Mutating a nanobody against a DUF1811 domain-containing protein from Kyrpidia

The site on this Kyrpidia DUF1811 domain-containing protein posed a problem of mixed chemistry. Its helices and strands placed charged glutamates and arginines beside nonpolar valine, methionine and phenylalanine. A binder must cover such greasy patches while leaving the neighbouring charges either a partner or access to water.

The target sequence was: MAEMERLQKEAERCREEGRWNEWEVLKRRYDVARSHLVEAGTVRVGGQYRVEDHEGLFTVTRVRGIMAFGYFTPPGNDPTQEEQAFLVALLHPPGDNADEK

The starting nanobody was: QVQLVESGGGLVQPGGSLRLSCAASGFTFSNYNMNWVRQPPGKGLEWVSGISPGGRAKVYADSVEGRFTIIRDNDKKMVYLQMTSLKTEDTAVYYCAKDKNGQVYFSRDDFDHEGQGTQVTVSS

The two are predicted to dock like this:
């Protein structure tokens, strides 16, 4: 895990310096690692999930490896939106009533 | 309309090299992270590599680190994947994708008819 600790420290530096695009790339590596730890079947086709740092519920249409494809149900997104993907680690069950991040 | 067109794949022997290209259009290329993602035969998508908008941050999956290099050219709106020391396990269709805020977008037609991407086959 020394690699993940290094990436975490570098990502935090980017965040503190306001380099958000670089932060996103480093976070991507971290989220990929997290997604490999998600048990198969945790994210289900047809399921609805809250996505980290996004509003609305994401309805999953396909799962391919560590990526879940789908679209958001309004509000906040175009209801005719095209299918998009997230790493499965970013999806969480709805209804926790927690708004904190 | 977002377009991401992959090319440069082919048949190579183990230990060989290839350079994949991705031509982007229909969006402000320099504002997005870019990624290479691959789909091995009969398997789901695997993330391979990512690069920040300015090119300063590059990250790789463990299975390819040290062998693959991601490069972008913002003037030409191109992303490249330089692959060396190829193994049979690298056999897959390779796709490029843009992302921002965790949202990943592939070319509109990539998965509708097993469409685009570029096939890399590593075989003796």
């Amino acid at each position: 895990m020394a690699e993940m600790e290094r990436l975490q420290k570098e990502a935090e530096r980017c965040r503190e310096e306001g380099r958000w695009n670089e932060w996103e790339v480093l976070k991507r590596r971290y989220d990929v690692a997290r997604s490999h730890l998600v048990e198969a079947g945790t994210v289900r086709v047809g399921g609805q999930y809250r996505v980290e740092d996004h509003e609305g519920l994401f309805t999953v249409t396909r799962v391919r490896g560590i990526m879940a494809f789908g679209y958001f149900t309004p509000p906040g997104n175009d209801p005719t939106q095209e299918e998009q993907a997230f790493l499965v680690a970013l999806l969480h069950p709805p209804g926790d009533n927690a708004d904190e991040k | 309309q977002v377009q991401l067109v992959e090319s440069g794949g082919g048949l190579v022997q183990p230990g060989g090299s290839l350079r994949l290209s991705c031509a982007a259009s229909g969006f402000t290329f320099s504002n997005y992270n870019m990624n290479w993602v691959r789909q091995p035969p009969g398997k789901g998508l695997e993330w391979v590599s990512g690069i920040s908008p300015g090119g300063r941050a590059k990250v790789y999956a463990d299975s390819v680190e040290g062998r693959f290099t991601i490069i972008r050219d913002n003037d030409k709106k191109m992303v490249y994947l330089q692959m060396t020391s190829l193994k049979t396990e690298d056999t897959a269709v390779y796709y490029c994708a843009k992302d921002k805020n965790g949202q990943v977008y592939f070319s509109r037609d990539d998965f509708d008819h097993e469409g685009q991407g570029t096939q890399v086959t590593v075989s003796s």

All structures and outcomes were computed rather than measured, with each mutation's effect inferred from a predicted complex. Each mutant was made from the running best and compared with it. Residues are numbered sequentially along each chain, not by an antibody scheme.

1. With P to L at position 53 and D to Y at position 99, predicted binding weakened greatly. Binder P53 had rested against target N21, and binder D99 had formed a salt bridge with target R28. The mutant could not be placed reliably on the target. Losing the charge pair was a plausible cause, although the two mutations were not separated.

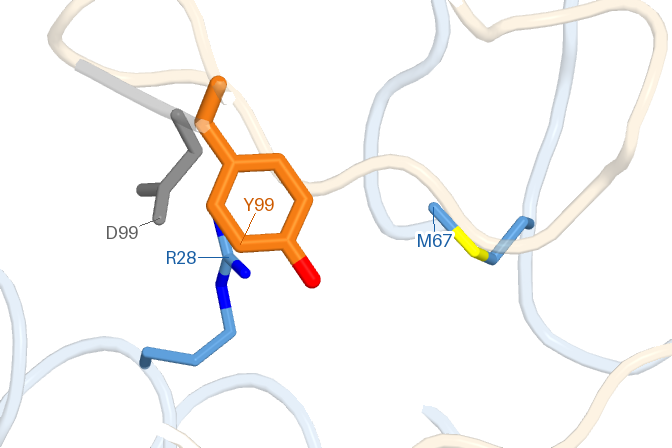
D to Y at position 99, overlaid on the earlier pose near target R28 and M67, with the old side chain gray, the new one orange and target residues blue. Throughout, dashed lines are the polar contacts of just the one model drawn; a bond that most other predictions lack is treated as absent in the text.

2. S to I at position 52 likely made the nanobody a much looser binder than the running best. The small serine had fitted against target E22 and V25, and no dependable pose emerged with isoleucine. A side chain that branches next to the backbone may have been awkward so near the helix.

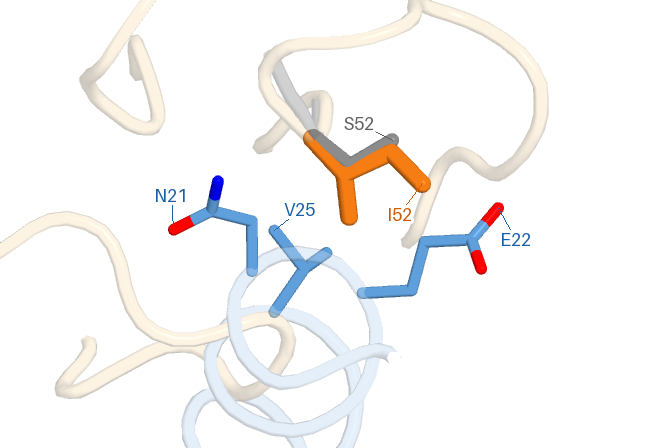
S to I at position 52, overlaid on the earlier pose near target N21, E22 and V25.

3. Engineered into the running best, V to F at position 104 and F to Y at position 111 tightened predicted binding. Binder F104 kept valine's contacts with target M67 and A85, including the backbone hydrogen bond to A85, and also reached target R28 and L87. At binder position 111, contact moved from target F69 to E83. The larger side chain at 104 probably filled space between helix and strand, though this pair alone could not assign credit. Both mutations were carried forward.

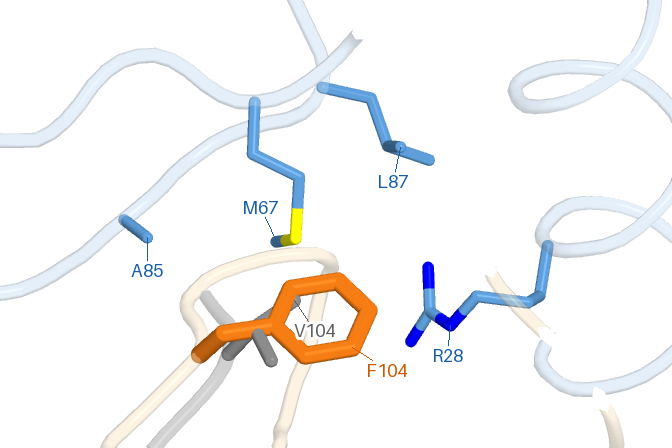
V to F at position 104, with target R28, M67, A85 and L87.

4. When it came to N to L at position 33, modelled binding got better. Asparagine had hydrogen-bonded to target E24, whereas leucine lay against both E24 and V25. Covering the valine and the glutamate's hydrocarbon stem may have been worth more than an exposed hydrogen bond. Among other shifts, binder D99 settled against target R28 and no longer sat near the like charge of target E24. The mutation joined the running best.

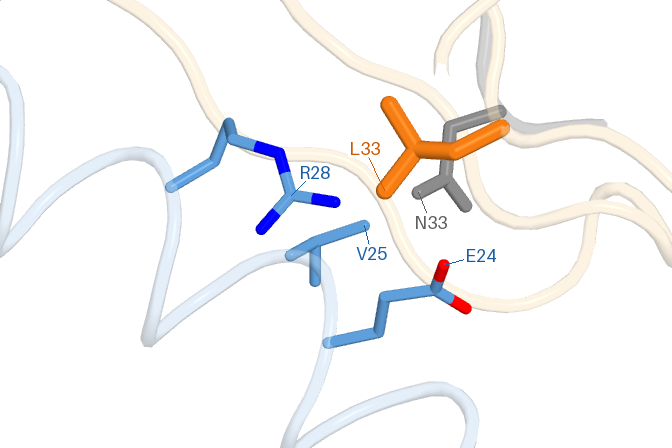
N to L at position 33, with target E24, V25 and R28.

5. For F to Y at position 106 with D to L at position 109, the outcome was a binder likely far looser than the running best. Binder F106 had covered target M67 and F69, while binder D109 had no consistent partner. The mutant had no convincing pose. Suspicion fell on the hydroxyl added to a nonpolar contact, but either mutation could have been responsible.

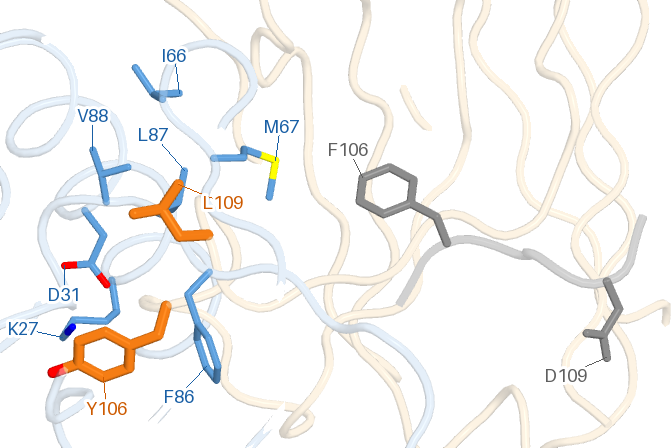
F to Y at position 106 and D to L at position 109, overlaid on the earlier pose near target residues including I66, M67 and F86.

6. With F to G at position 104, predicted binding fell sharply. The ring had lain against target R28, M67 and A85, but the mutant docked differently, its glycine only grazing target H54 and F86. Removing the side chain probably both left a gap and loosened the backbone that had paired with target A85.

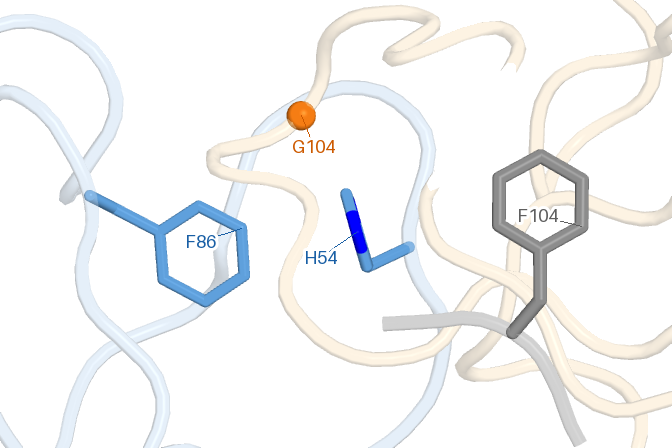
F to G at position 104, with the earlier binder overlaid on the new pose near target H54 and F86.

7. N to V at position 101 likely made the binder much looser. Asparagine had leaned on target H54, with a backbone hydrogen bond linking the residues. Valine found no lasting partner, and the binding pose changed. Asparagine adopts turn conformations that valine disfavours, so the loop's shape may have suffered.

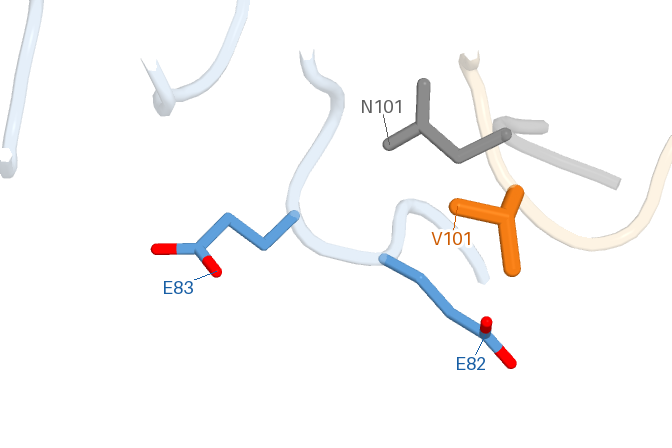
N to V at position 101, with the earlier binder overlaid on the new pose near target E82 and E83.

8. Built into the running best, S to T at position 52 and Y to A at position 105 greatly loosened modelled binding. Binder S52 had touched target N21, and binder Y105 had spanned target E82 and Q84. The mutant's placement was uncertain. Alanine removed a broad surface and threonine shared isoleucine's early branching, so either might have done harm.

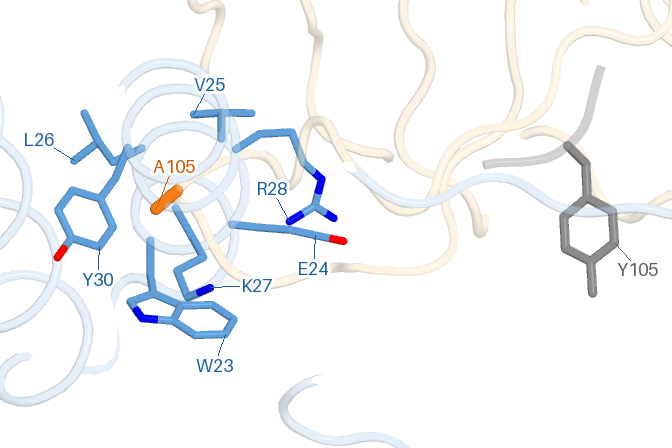
Y to A at position 105, overlaid on the earlier pose, with target residues including E24, V25 and R28.

9. As for S to L at position 52 with P to Q at position 53, predicted binding stayed about where it was. Leucine kept serine's contact with target N21 and added E24, while glutamine lost proline's faint touch on both. Elsewhere, the binder gained contacts with target R28 and lost some with E22 and V25. Position 52 could therefore accept bulk, perhaps because leucine branches farther out or because replacing proline freed the loop. The pair was not kept.

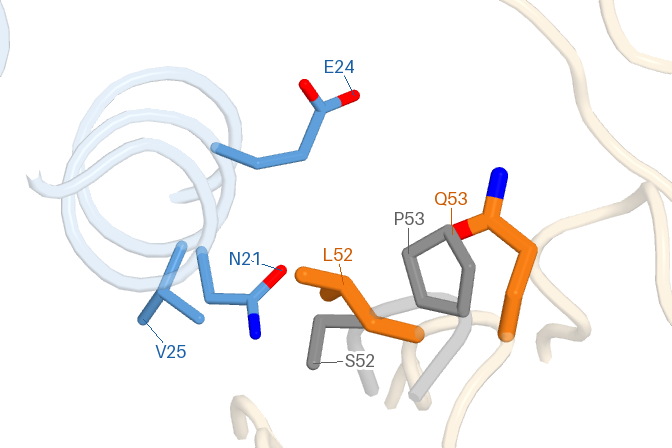
S to L at position 52 and P to Q at position 53, with target N21, E24 and V25.

10. With L to F at position 33, computed binding weakened severely. Leucine had nestled against target E24 and V25, but phenylalanine gave no reliable complex. Since leucine had outperformed asparagine, this spot seemed to welcome a nonpolar group but lack room for a rigid ring.

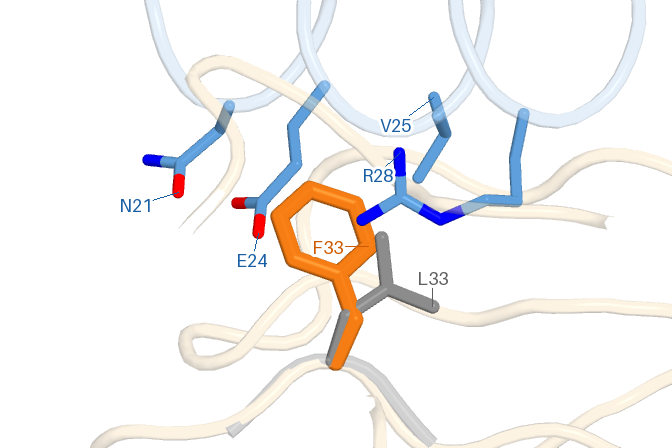
L to F at position 33, overlaid on the earlier pose near target N21, E24, V25 and R28.

11. Q to G at position 103 likely produced a far looser binder. Glutamine had hydrogen-bonded to target Q84 and rested against Q84 and F86, suiting both a polar and an aromatic neighbour. Glycine could offer neither side-chain interaction and may have made the loop too flexible. No trustworthy pose was found.

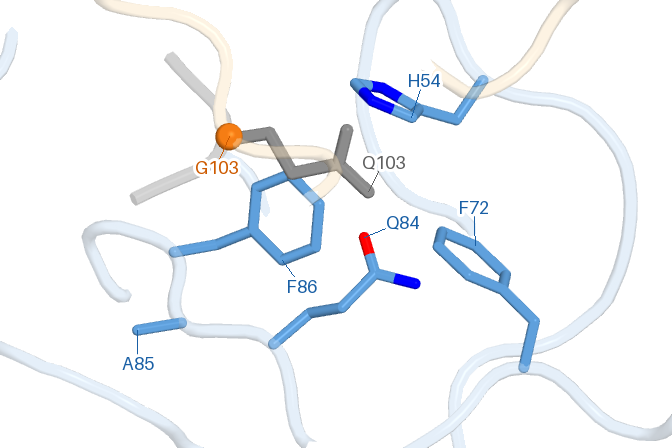
Q to G at position 103, with target H54, F72, Q84, A85 and F86.

12. Introduced into the running best, A to P at position 57 roughly preserved predicted binding. Proline retained alanine's contacts with target E22 and V25 and added N21, but binder D99 again lay near the negative charge of target E24. These effects may have cancelled, and alanine stayed.

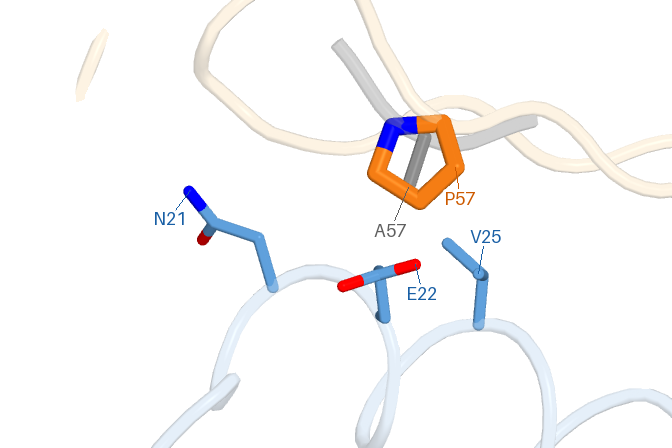
A to P at position 57, with target N21, E22 and V25.

13. When it came to F to V at position 104, modelled binding got worse. Valine held on to target M67 and A85 and kept the backbone hydrogen bond, but fell short of target R28. Because binder Y111 remained, this reversion isolated a benefit of phenylalanine, plausibly its reach to the arginine.

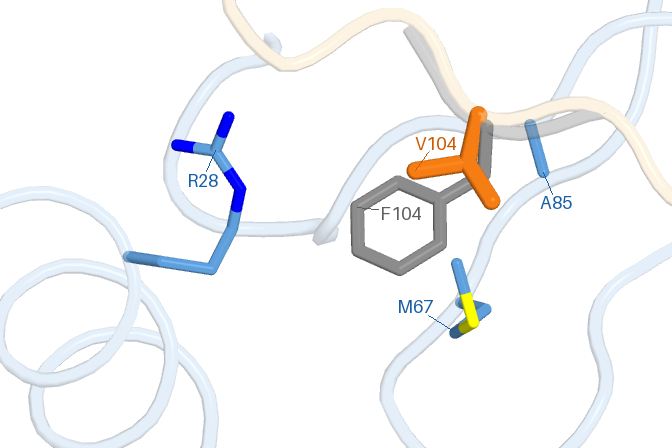
F to V at position 104, with target R28, M67 and A85.

14. For G to Y at position 50, the result was a binder likely much looser than the running best. Glycine had only brushed target V25, and the tyrosine mutant could not be docked with confidence. Glycine's small size had probably left room for the target helix.

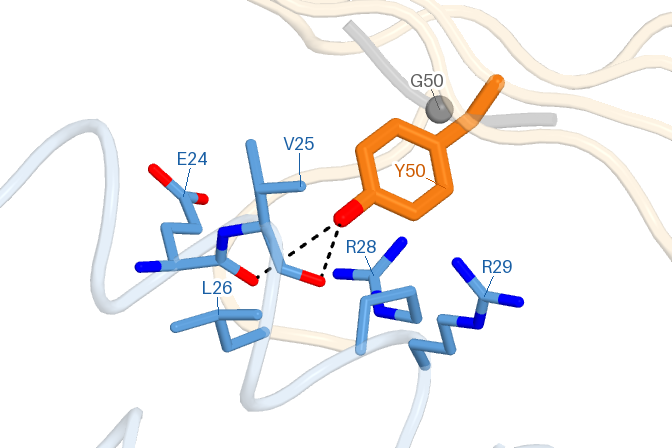
G to Y at position 50, with target E24, V25, L26, R28 and R29.

15. With V to W at position 59 and F to V at position 104, predicted binding dropped steeply. Binder V59 had sat against target V25 and R29, and binder F104 against target R28, M67 and A85. No clear pose remained. The reversion alone had cost less in mutant 13, suggesting that tryptophan added harm by crowding the helix.

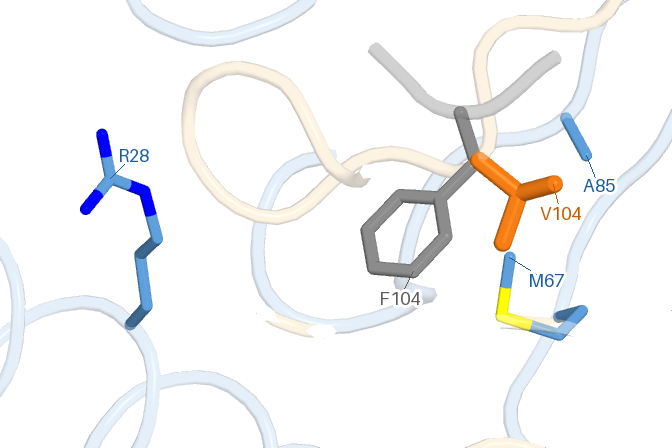
F to V at position 104 in the double mutant, with target R28, M67 and A85.

16. F to V at position 106 likely made the binder looser. Phenylalanine had bridged target M67 and F69, whereas valine reached only F69. Nonpolar character was apparently insufficient without the size to cover the patch.

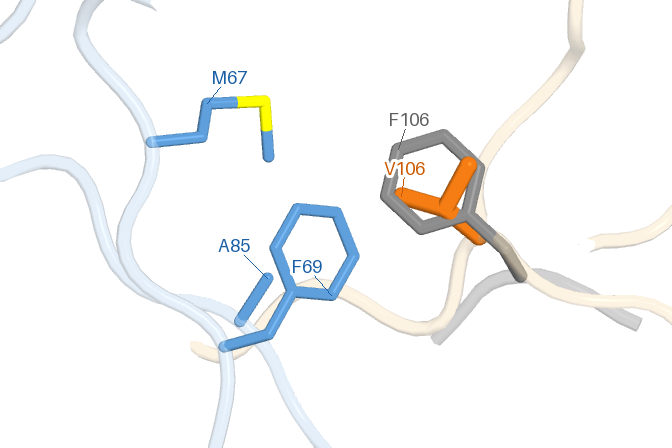
F to V at position 106, with target M67, F69 and A85.

17. Engineered into the running best, F to Y at position 106 greatly loosened predicted binding. Tyrosine still met target F69 but exchanged M67 for A85. Its hydroxyl may have been costly to bury or may have displaced the ring. This mutation was enough to account for the loss in mutant 5, leaving the effect of binder position 109 unknown.

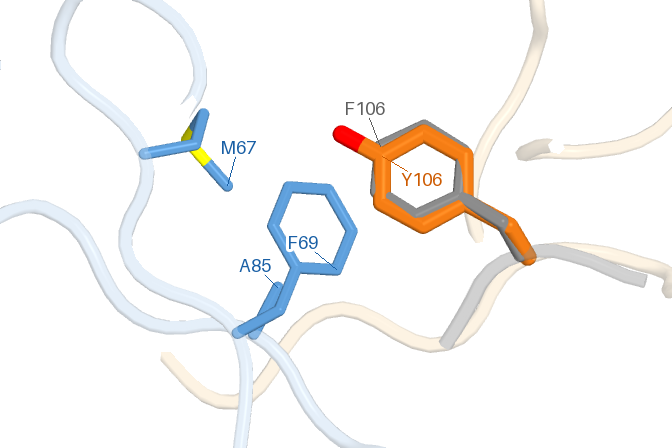
F to Y at position 106, with target M67, F69 and A85.

The best design overall was mutant 4, which carried N to L at position 33, V to F at position 104 and F to Y at position 111. Its interface was modelled with confidence, and it was predicted to bind far better than the starting nanobody.

Its sequence was: QVQLVESGGGLVQPGGSLRLSCAASGFTFSNYLMNWVRQPPGKGLEWVSGISPGGRAKVYADSVEGRFTIIRDNDKKMVYLQMTSLKTEDTAVYYCAKDKNGQFYFSRDDYDHEGQGTQVTVSS

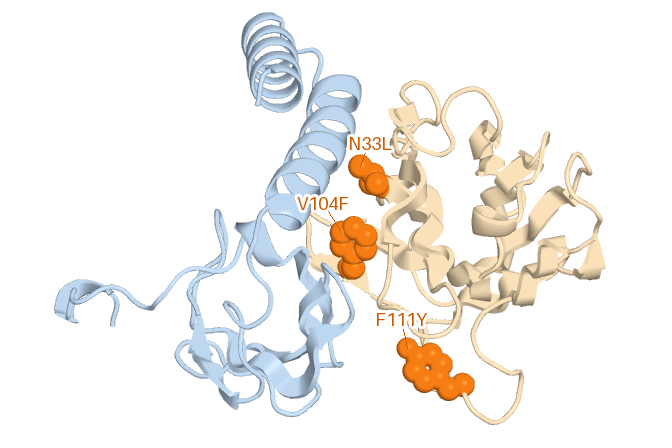
The whole final complex, with the target pale blue, the binder pale orange and the side chains that differ from the start as orange spheres.

Against the target's strands and loops, the predictions favoured a binder loop combining aromatic and polar residues. Phenylalanine suited position 104, where it linked target R28, M67 and A85, and position 106, where it covered target M67 and F69. The amide residues at binder positions 101 and 103, facing target H54 and Q84 respectively, were worth keeping. Binder Y105 and Y111 were never tested alone.

Along the helix, the predictions favoured modest size: leucine at binder position 33 over target E24 and V25, glycine at 50 and probably valine at 59. Acidic partners for the arginines also persisted, with binder D99 pairing with target R28 and binder D62 and E65 with target R29, though their separate contributions were not established. The changes to avoid were large rings at binder positions 33, 50 and probably 59, isoleucine at 52, valine at 101, glycine at 103, smaller side chains at 104 or 106, and a hydroxyl on the ring at 106.